# Side-chain replacements in a nanobody designed against CcmA

The target was CcmA, the cytochrome c biogenesis ATP-binding export protein of Alkalilimnicola ehrlichii, and the binder was a nanobody (VHH) of 115 residues.

Target sequence: MGDTALHLVAAPALEATGLQVARGGRPLFRGLGFRLARGGLLCVRGANGSGKTTLLRTLAGLSRPHRGRILRAGRCIRQAANDHRGTLQYRGHRDGLRGALTVLENLQWQAALYHHRPDREAVRTALAGMGMARHLDTLASQLSQGQRRRVVLASLALFPRCRLWLLDEPQAALDVEGAERFHALLARHCQEGGAVVACSHQHLRIGGIPCDELWLSDPAPAGARSAGDRVTGTEA

Starting nanobody: EVQLVESGGGLVQAGESLRLSCAASGSISRAYALGWYRQPPGKQREGVAAIFNGDSTVYAESVKGRFAISKANAKNTVYLQMNSLRPEDTAVYYCKVIDPYGDYWGQGTQVTVSS

Predicted complex (target, then binder):
Amino acid sequence: MGDTALHLVAAPALEATGLQVARGGRPLFRGLGFRLARGGLLCVRGANGSGKTTLLRTLAGLSRPHRGRILRAGRCIRQAANDHRGTLQYRGHRDGLRGALTVLENLQWQAALYHHRPDREAVRTALAGMGMARHLDTLASQLSQGQRRRVVLASLALFPRCRLWLLDEPQAALDVEGAERFHALLARHCQEGGAVVACSHQHLRIGGIPCDELWLSDPAPAGARSAGDRVTGTEA
Amino acid sequence: EVQLVESGGGLVQAGESLRLSCAASGSISRAYALGWYRQPPGKQREGVAAIFNGDSTVYAESVKGRFAISKANAKNTVYLQMNSLRPEDTAVYYCKVIDPYGDYWGQGTQVTVSS
């Protein structure tokens, strides 16, 4: 038993215990728990409407669970909210790119909100990871859906202090090359000790990286008070 | 540096099958992704299939259901089984490896599908 194993057990990157979340007064899940190791990947599976996006937003600290708690590296995210928000990257369903701005301008604007000022070369390097370096000066309105997705994913590399990624359907609209580059981006992040929670229709697995699945139940039909309890397993 | 050598290309008739192989000079067990690309005559290179370190795969829509990518880590080889070939599959096919040190490309093998 090595120091690495003891370190990972003592301080998981993210841990949830007994989470209960509702949307519009309707419960989505309860009793949800998991442990996400540093360098690990959690793939959240379930039908549309099962609570995947709501779970990601809750883990990001953008909404509060009805019950339960979330620990970031052993500390409750509500007690260390600024540190939690300042060291994660959330990429939701919408790309957040302003069509009237170039790719460069979009990424510099987004980085400024995190008090970060990447120069042109830093942005180019990040874009190169997703094969988008030649589009630095392209207006975001001129990009295809797949190209916009690549820009959003490339932006993750601009924030080396953000070791937790929360990604909603990150592979949507990617072609073979885009998927290939995204997998390399994930593998590098995890190998450097980063952690990822991703909602995906496809199982997302990276060899040599701890990978778990978390299955959410479908929401109850309209008119039902609650779906039956679905308890996800703890980390194996 | 990893060097990649493709083989198995050739001239075939529509409906026939070919199996491409790509032999790597070094271990592919640490690769993030292994892929096949093709460049049709007069067109840009396009992605065909990729297999990732966790063995999941992705395919271009034009080849889904007809092509299958696989790998043999012990042989440092990646394969592309191409079934039900069509004239539009005519291209130079390239192997690609992405690992922690960079992207590596083979020199290509010609596949020609006559009607």
């Amino acid at each position: 038993m090595g120091d690495t194993a003891l370190h990972l057990v003592a301080a998981p990157a993210l841990e949830a215990t007994g989470l209960q979340v509702a949307r519009g007064g309707r419960p989505l899940f309860r009793g949800l728990g998991f442990r996400l190791a540093r360098g690990g990947l959690l793939c959240v599976r379930g039908a549309n409407g099962s609570g995947k996006t709501t779970l990601l937003r809750t883990l990001a600290g953008l909404s509060r669970p009805h019950r339960g708690r979330i620990l970031r590296a052993g500390r409750c995210i509500r007690q260390a909210a600024n540190d939690h928000r300042g060291t994660l990257q959330y990429r939701g369903h919408r790309d957040g790119l302003r069509g009237a701005l170039t790719v460069l301008e979009n990424l510099q604007w987004q980085a400024a909100l995190y008090h970060h000022r990447p120069d042109r070369e830093a942005v180019r390097t990040a874009l190169a990871g997703m094969g988008m370096a030649r589009h630095l000066d392209t207006l975001a309105s001129q990009l295809s859906q797949g190209q916009r997705r690549r820009v959003v994913l490339a932006s993750l590399a601009l924030f080396p202090r953000c070791r937790l990624w929360l990604l909603d359907e990150p592979q949507a609209a990617l072609d073979v090359e885009g998927a290939e580059r995204f997998h390399a981006l994930l593998a590098r992040h995890c190998q450097e000790g980063g952690a990822v929670v991703a909602c995906s229709h496809q199982h997302l697995r990276i060899g040599g990286i701890p990978c778990d699945e978390l299955w959410l139940s479908d929401p109850a039909p309209a008119g039902a008070r609650s779906a039956g309890d679905r308890v996800t397993g703890t980390e194996a | 540096e990893v060097q990649l050598v493709e083989s198995g290309g050739g001239l075939v008739q529509a409906g026939e099958s070919l199996r491409l192989s790509c032999a790597a000079s070094g271990s592919i067990s640490r690769a993030y992704a292994l892929g096949w690309y093709r460049q049709p005559p007069g067109k840009q290179r396009e992605g065909v299939a990729a297999i990732f370190n966790g063995d999941s795969t992705v395919y271009a829509e034009s080849v889904k259901g007809r092509f299958a990518i696989s790998k043999a880590n012990a042989k440092n080889t990646v394969y592309l089984q191409m079934n039900s070939l069509r004239p539009e599959d005519t291209a130079v096919y390239y192997c690609k490896v992405i690992d922690p040190y960079g992207d590596y490309w083979g020199q290509g093998t010609q596949v020609t599908v006559s009607s």

Residues are numbered sequentially along each chain, not by an antibody scheme. The site on the target comprised a helical face, from Val176 to Gln191, and nearby loop residues, chiefly between Gln202 and Gly207.

The starting interface centred on target Glu180, which formed a salt bridge with binder Lys96, took a hydrogen bond from framework Tyr37, and lay against binder Ala33, Phe52 and Ile98. Binder Val58 met target Val176 at one end of the helical face, and binder Tyr32 hydrogen-bonded to target Gln191 at the other.

All structures and outcomes here were computed, with no assay behind them. Each step was compared with the incumbent, the best design up to that point.

## 1. Phe52 to Ala, Asn53 to Tyr and Ser56 to Thr

Following these three CDR2 replacements, the target was predicted to be bound far worse than by the incumbent. Binder Phe52 had rested on target Ala179, Glu180 and His183, Asn53 had hydrogen-bonded to the backbone of target Gly207, and Ser56 had grazed the target loop. The variant could not be placed reliably. Losing the phenyl ring was a plausible cause, but this step could not separate the three changes. The starting design stayed.

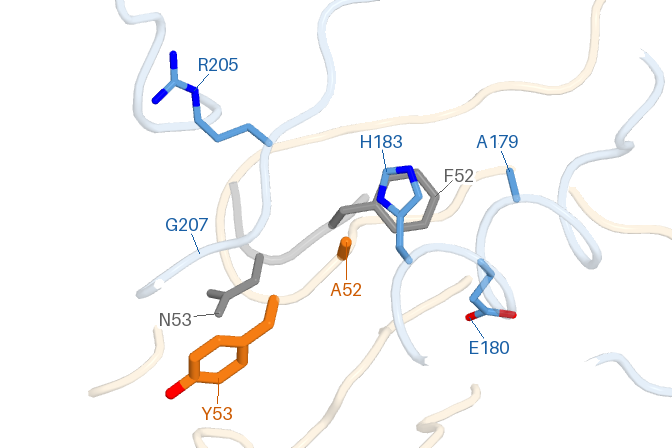
Asn53 to Tyr and Phe52 to Ala, with old side chains in gray, new ones in orange, and target Ala179, Glu180, His183, Arg205 and Gly207 in blue. Dashes in these pictures mark polar contacts in a single prediction; the discussion ignores those that don't recur across predictions.

## 2. Ala33 to Arg

For the Ala33 to Arg variant, predicted affinity declined sharply, and the change was dropped. The methyl group of this CDR1 alanine had sat against target Glu180. Arginine might seem a natural partner for glutamate, yet no dependable binding mode emerged. Probably the long side chain lacked room beside an acid already paired with binder Lys96.

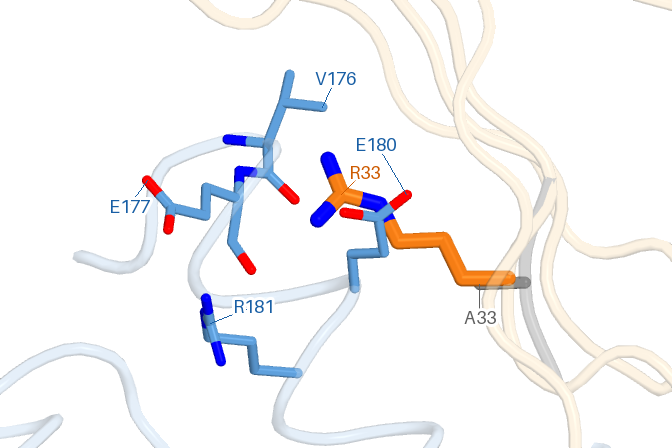
Ala33 to Arg, laid onto the earlier pose, with target Val176, Glu177, Glu180 and Arg181.

## 3. Asn53 to Trp

Asn53 to Trp was evaluated next, and the result was a far tighter predicted binder than the incumbent. Asparagine had touched target Gly207 and hydrogen-bonded to its backbone. Tryptophan gave up that bond but lay across target Arg205, Ile206 and Gly207. Covering the loop with a broad ring was apparently worth more than a hydrogen bond for which water could compete. This variant became the incumbent.

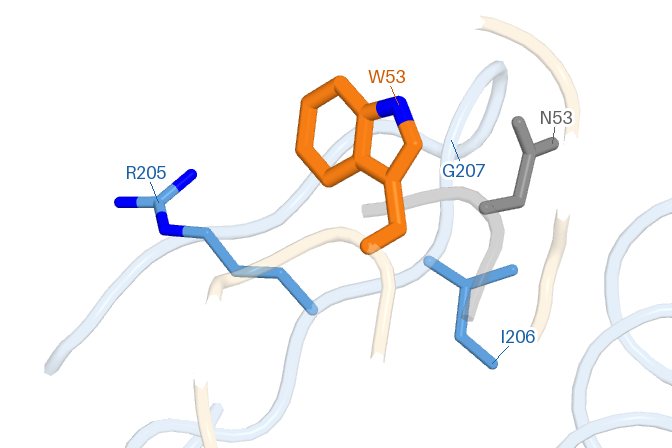
Asn53 to Trp beside target Arg205, Ile206 and Gly207.

## 4. Ala50 to Ile

With Ala50 replaced by Ile, the target was expected to be bound far worse. This CDR2 alanine had nestled against target Glu180, and the isoleucine variant found no convincing position. As at binder position 33, the likely difficulty was extra bulk in a tight space. Alanine was retained.

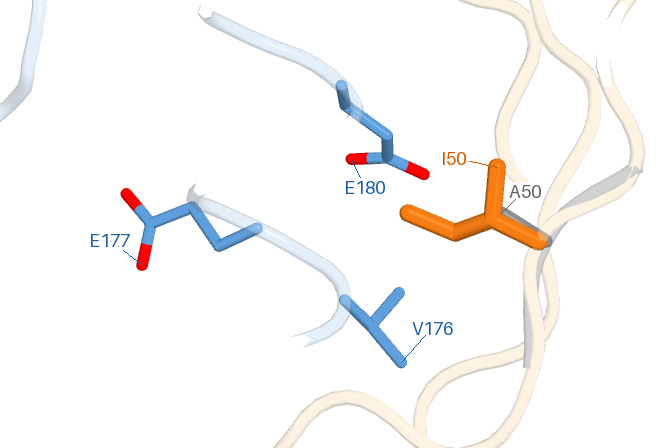
Ala50 to Ile, superimposed on the earlier pose, with target Val176, Glu177 and Glu180.

## 5. Thr57 to Ser

For the Thr57 to Ser variant, computed affinity fell steeply, so the incumbent stood. Threonine, in CDR2, had only brushed target Gln202, and serine made no lasting contact. Elsewhere, binder Tyr32 traded packing against target Ile206 for packing against Gln191, while binder Lys96 gained packing on target Glu180 and binder Ala50 lost it. These shifts suggested a change in how the nanobody sat, but did not readily explain so large a loss.

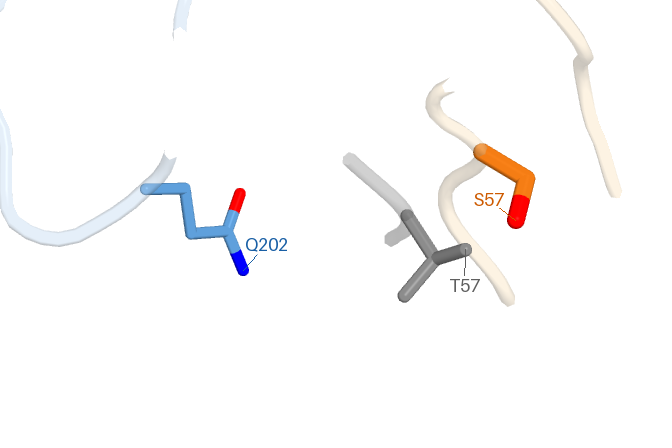
Thr57 to Ser near target Gln202.

## 6. Thr57 to Ile

Thr57 to Ile gave a far looser modelled binder than the incumbent and was discarded. Isoleucine kept threonine's branching but lacked its hydroxyl, and the complex became uncertain. Since serine had also fared badly, CDR2 may have needed both features to hold its shape. The faint contact with target Gln202 explained little.

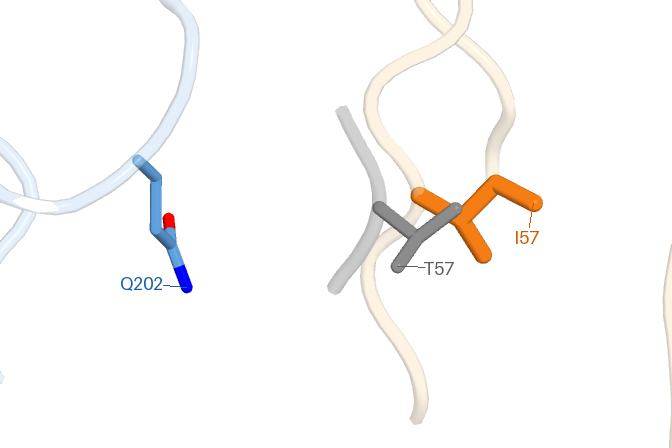
Thr57 to Ile near target Gln202.

## 7. Ala50 to His, Phe52 to Ser and Lys96 to Asn

Following these replacements, the target was predicted to be bound far worse, and none was kept. All three original residues had contacted target Glu180. The variant, which had no trustworthy placement, added bulk at 50, removed the ring at 52 and lost the salt-bridging charge at 96 in CDR3. Any of these could have contributed.

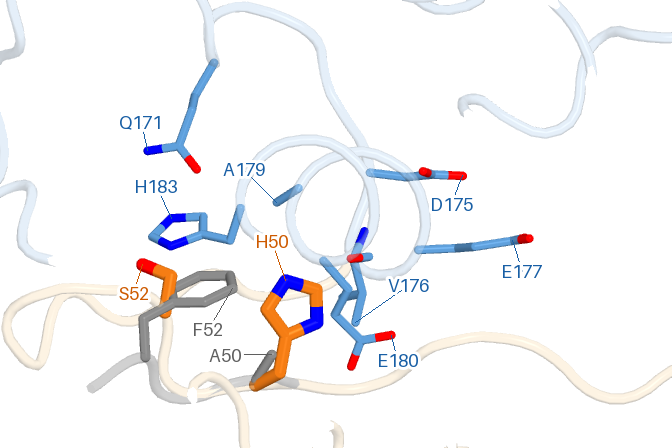
Phe52 to Ser and Ala50 to His, laid onto the earlier pose, with target residues including Val176, Ala179, Glu180 and His183.

## 8. Tyr32 to Asp

For the Tyr32 to Asp variant, predicted affinity declined greatly. In the incumbent, this CDR1 tyrosine lay against target Ala184, Ala187 and Ile206 and hydrogen-bonded to target Gln191. With aspartate, no clear complex was obtained. A short, charged side chain presumably suited that nonpolar patch poorly and could not reach the glutamine. Tyrosine stayed.

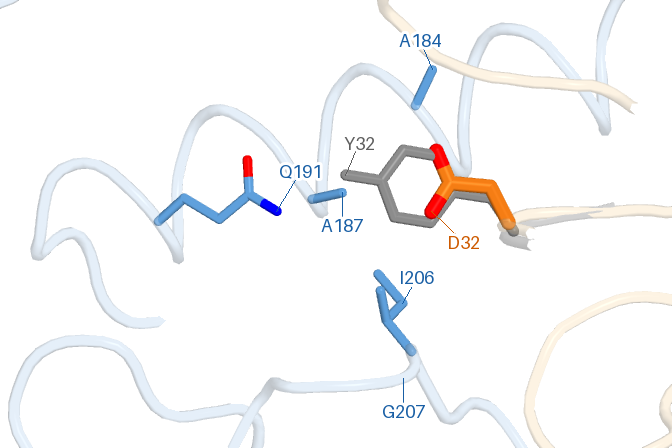
Tyr32 to Asp, overlaid on the earlier pose, with target Ala184, Ala187, Gln191, Ile206 and Gly207.

## 9. Ser56 to Thr

Ser56 to Thr was evaluated alone, and the result was a far looser predicted binder. Serine had only skimmed target Gln202 and His203, yet one added methyl group left the nanobody's placement unresolved. The contacts did not account for this, although a branched residue may have strained the CDR2 turn. The incumbent was unchanged.

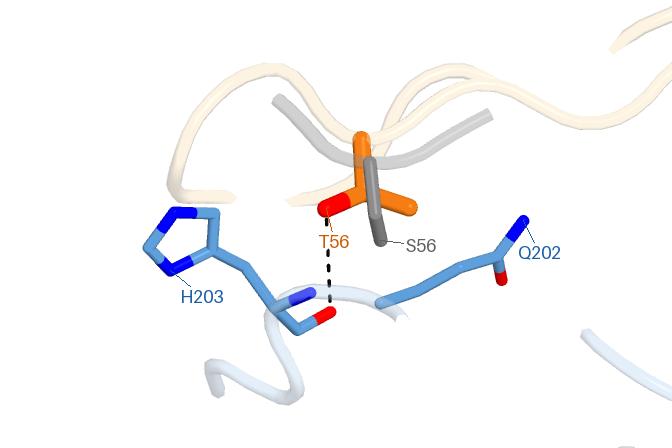
Ser56 to Thr beside target Gln202 and His203.

## 10. Ile98 to Leu

Following Ile98 to Leu, the target was predicted to be bound better than by the incumbent. Both isomers leaned on target Glu180 from CDR3, so no new partner explained the gain. Moving the branch one carbon outward may have eased the fit against the glutamate's aliphatic stem. Leu98 joined Trp53 in the new incumbent.

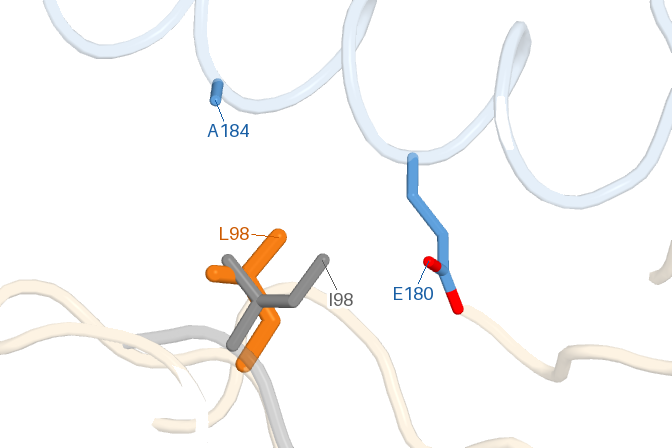
Ile98 to Leu with target Glu180 and Ala184.

## 11. Tyr32 to His, Phe52 to Trp and Ser56 to Pro

For this triple variant, modelled affinity dropped heavily, and the incumbent remained. Binder Tyr32 had engaged target Ala187, Ile206 and Gln191, Phe52 had covered the helical face, and Ser56 by now rested on target Gln202. The new contacts could not be established. A smaller ring at 32, a larger one at 52 or a constrained backbone at 56 could each have spoiled the fit.

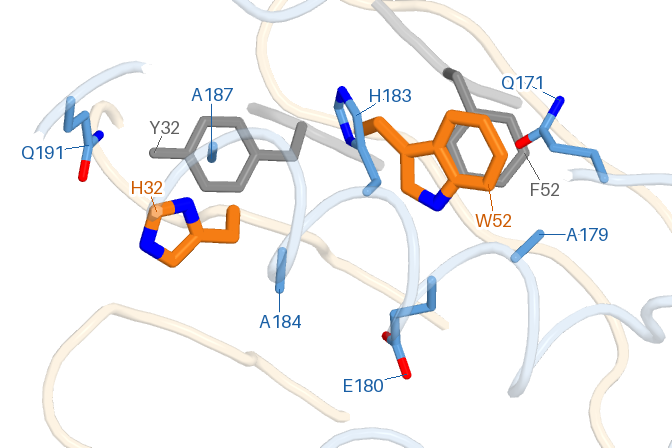
Phe52 to Trp and Tyr32 to His, with target residues including Glu180, His183, Ala187 and Gln191.

## 12. Phe52 to Ala

Phe52 to Ala, evaluated alone, produced a far looser predicted binder and was rejected. A methyl group could hardly replace a ring spanning target Ala179, Glu180 and His183, and the variant had no well-defined binding mode. Two of the replacements in step 1 had therefore each proved damaging on their own in later designs.

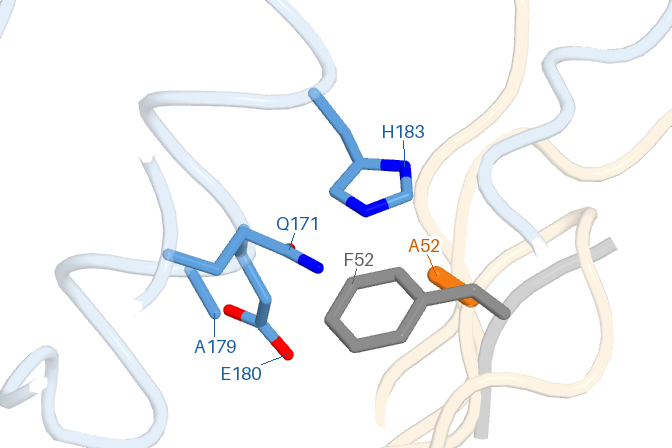
Phe52 to Ala, laid onto the earlier pose, with target Gln171, Ala179, Glu180 and His183.

## 13. Trp53 to Tyr, Tyr59 to Leu and Asp99 to Thr

Following these replacements, the target was expected to be bound better, and all three were carried forward. Tyr53 covered target Arg205, Ile206 and Gly207, as tryptophan had. Binder position 59 only grazed target Val176 before and after, and position 99 in CDR3 had no persistent contact either way. The contacts thus left the gain unexplained. The smaller ring might have fitted better, or removing the aspartate's charge might have helped indirectly.

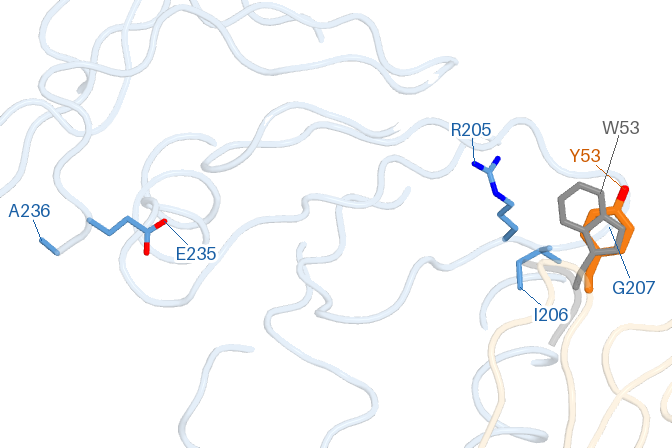
Trp53 to Tyr with target Arg205, Ile206, Gly207, Glu235 and Ala236.

## 14. Leu59 to Tyr

For the Leu59 to Tyr variant, predicted affinity held about steady, and the incumbent kept its leucine. Either side chain made only marginal contact with target Val176. This reversal suggested that the gain in step 13 had come from Tyr53, Thr99 or both.

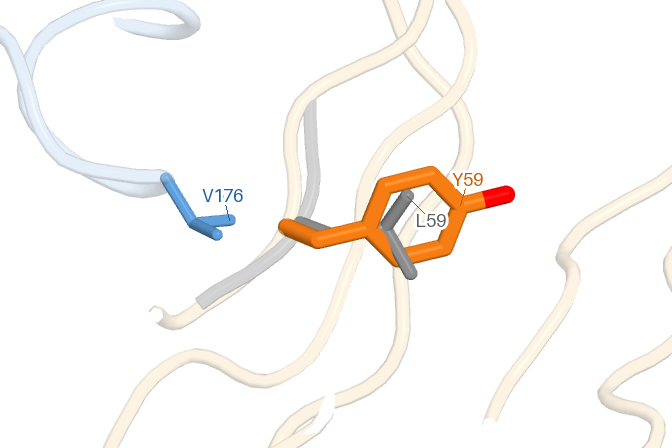
Leu59 to Tyr near target Val176.

## The final design and what the target favored

The best design came from step 13 and differed from the start by Asn53 to Tyr, Tyr59 to Leu, Ile98 to Leu and Asp99 to Thr. It was predicted to bind far better than the starting nanobody, with a confidently modelled interface.

Final nanobody: EVQLVESGGGLVQAGESLRLSCAASGSISRAYALGWYRQPPGKQREGVAAIFYGDSTVLAESVKGRFAISKANAKNTVYLQMNSLRPEDTAVYYCKVLTPYGDYWGQGTQVTVSS

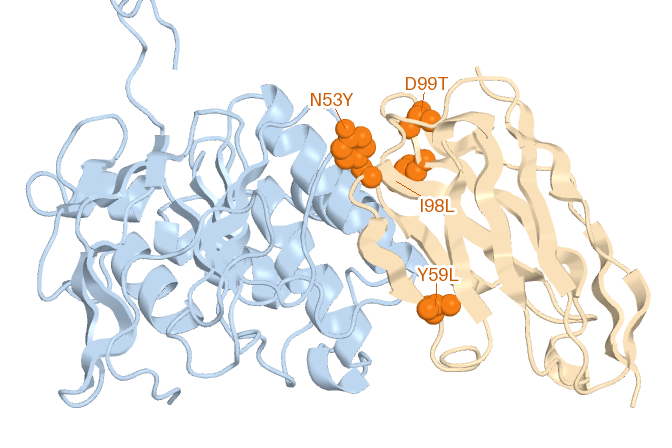
The whole final complex, with the target in pale blue, the binder in pale orange and the side chains that differ from the start as orange spheres.

The predictions favored a close fit around target Glu180, with a phenyl ring at binder position 52, leucine over isoleucine at 98, and small alanines at 33 and 50. The Lys96 salt bridge and Tyr37 hydrogen bond to that glutamate persisted, as did binder Val58 against target Val176, though none was tested alone.

They also favored binder Tyr32, reaching across the nonpolar patch to target Gln191, and an aromatic ring at binder position 53, lying along target Arg205 to Gly207. Binder position 59 accepted either leucine or tyrosine.

The changes they disfavored in the binder were added bulk at 33 or 50, aspartate at 32 and loss of the ring at 52. They also favored leaving Ser56 and Thr57 alone, since even conservative replacements there were costly despite light contact with the target.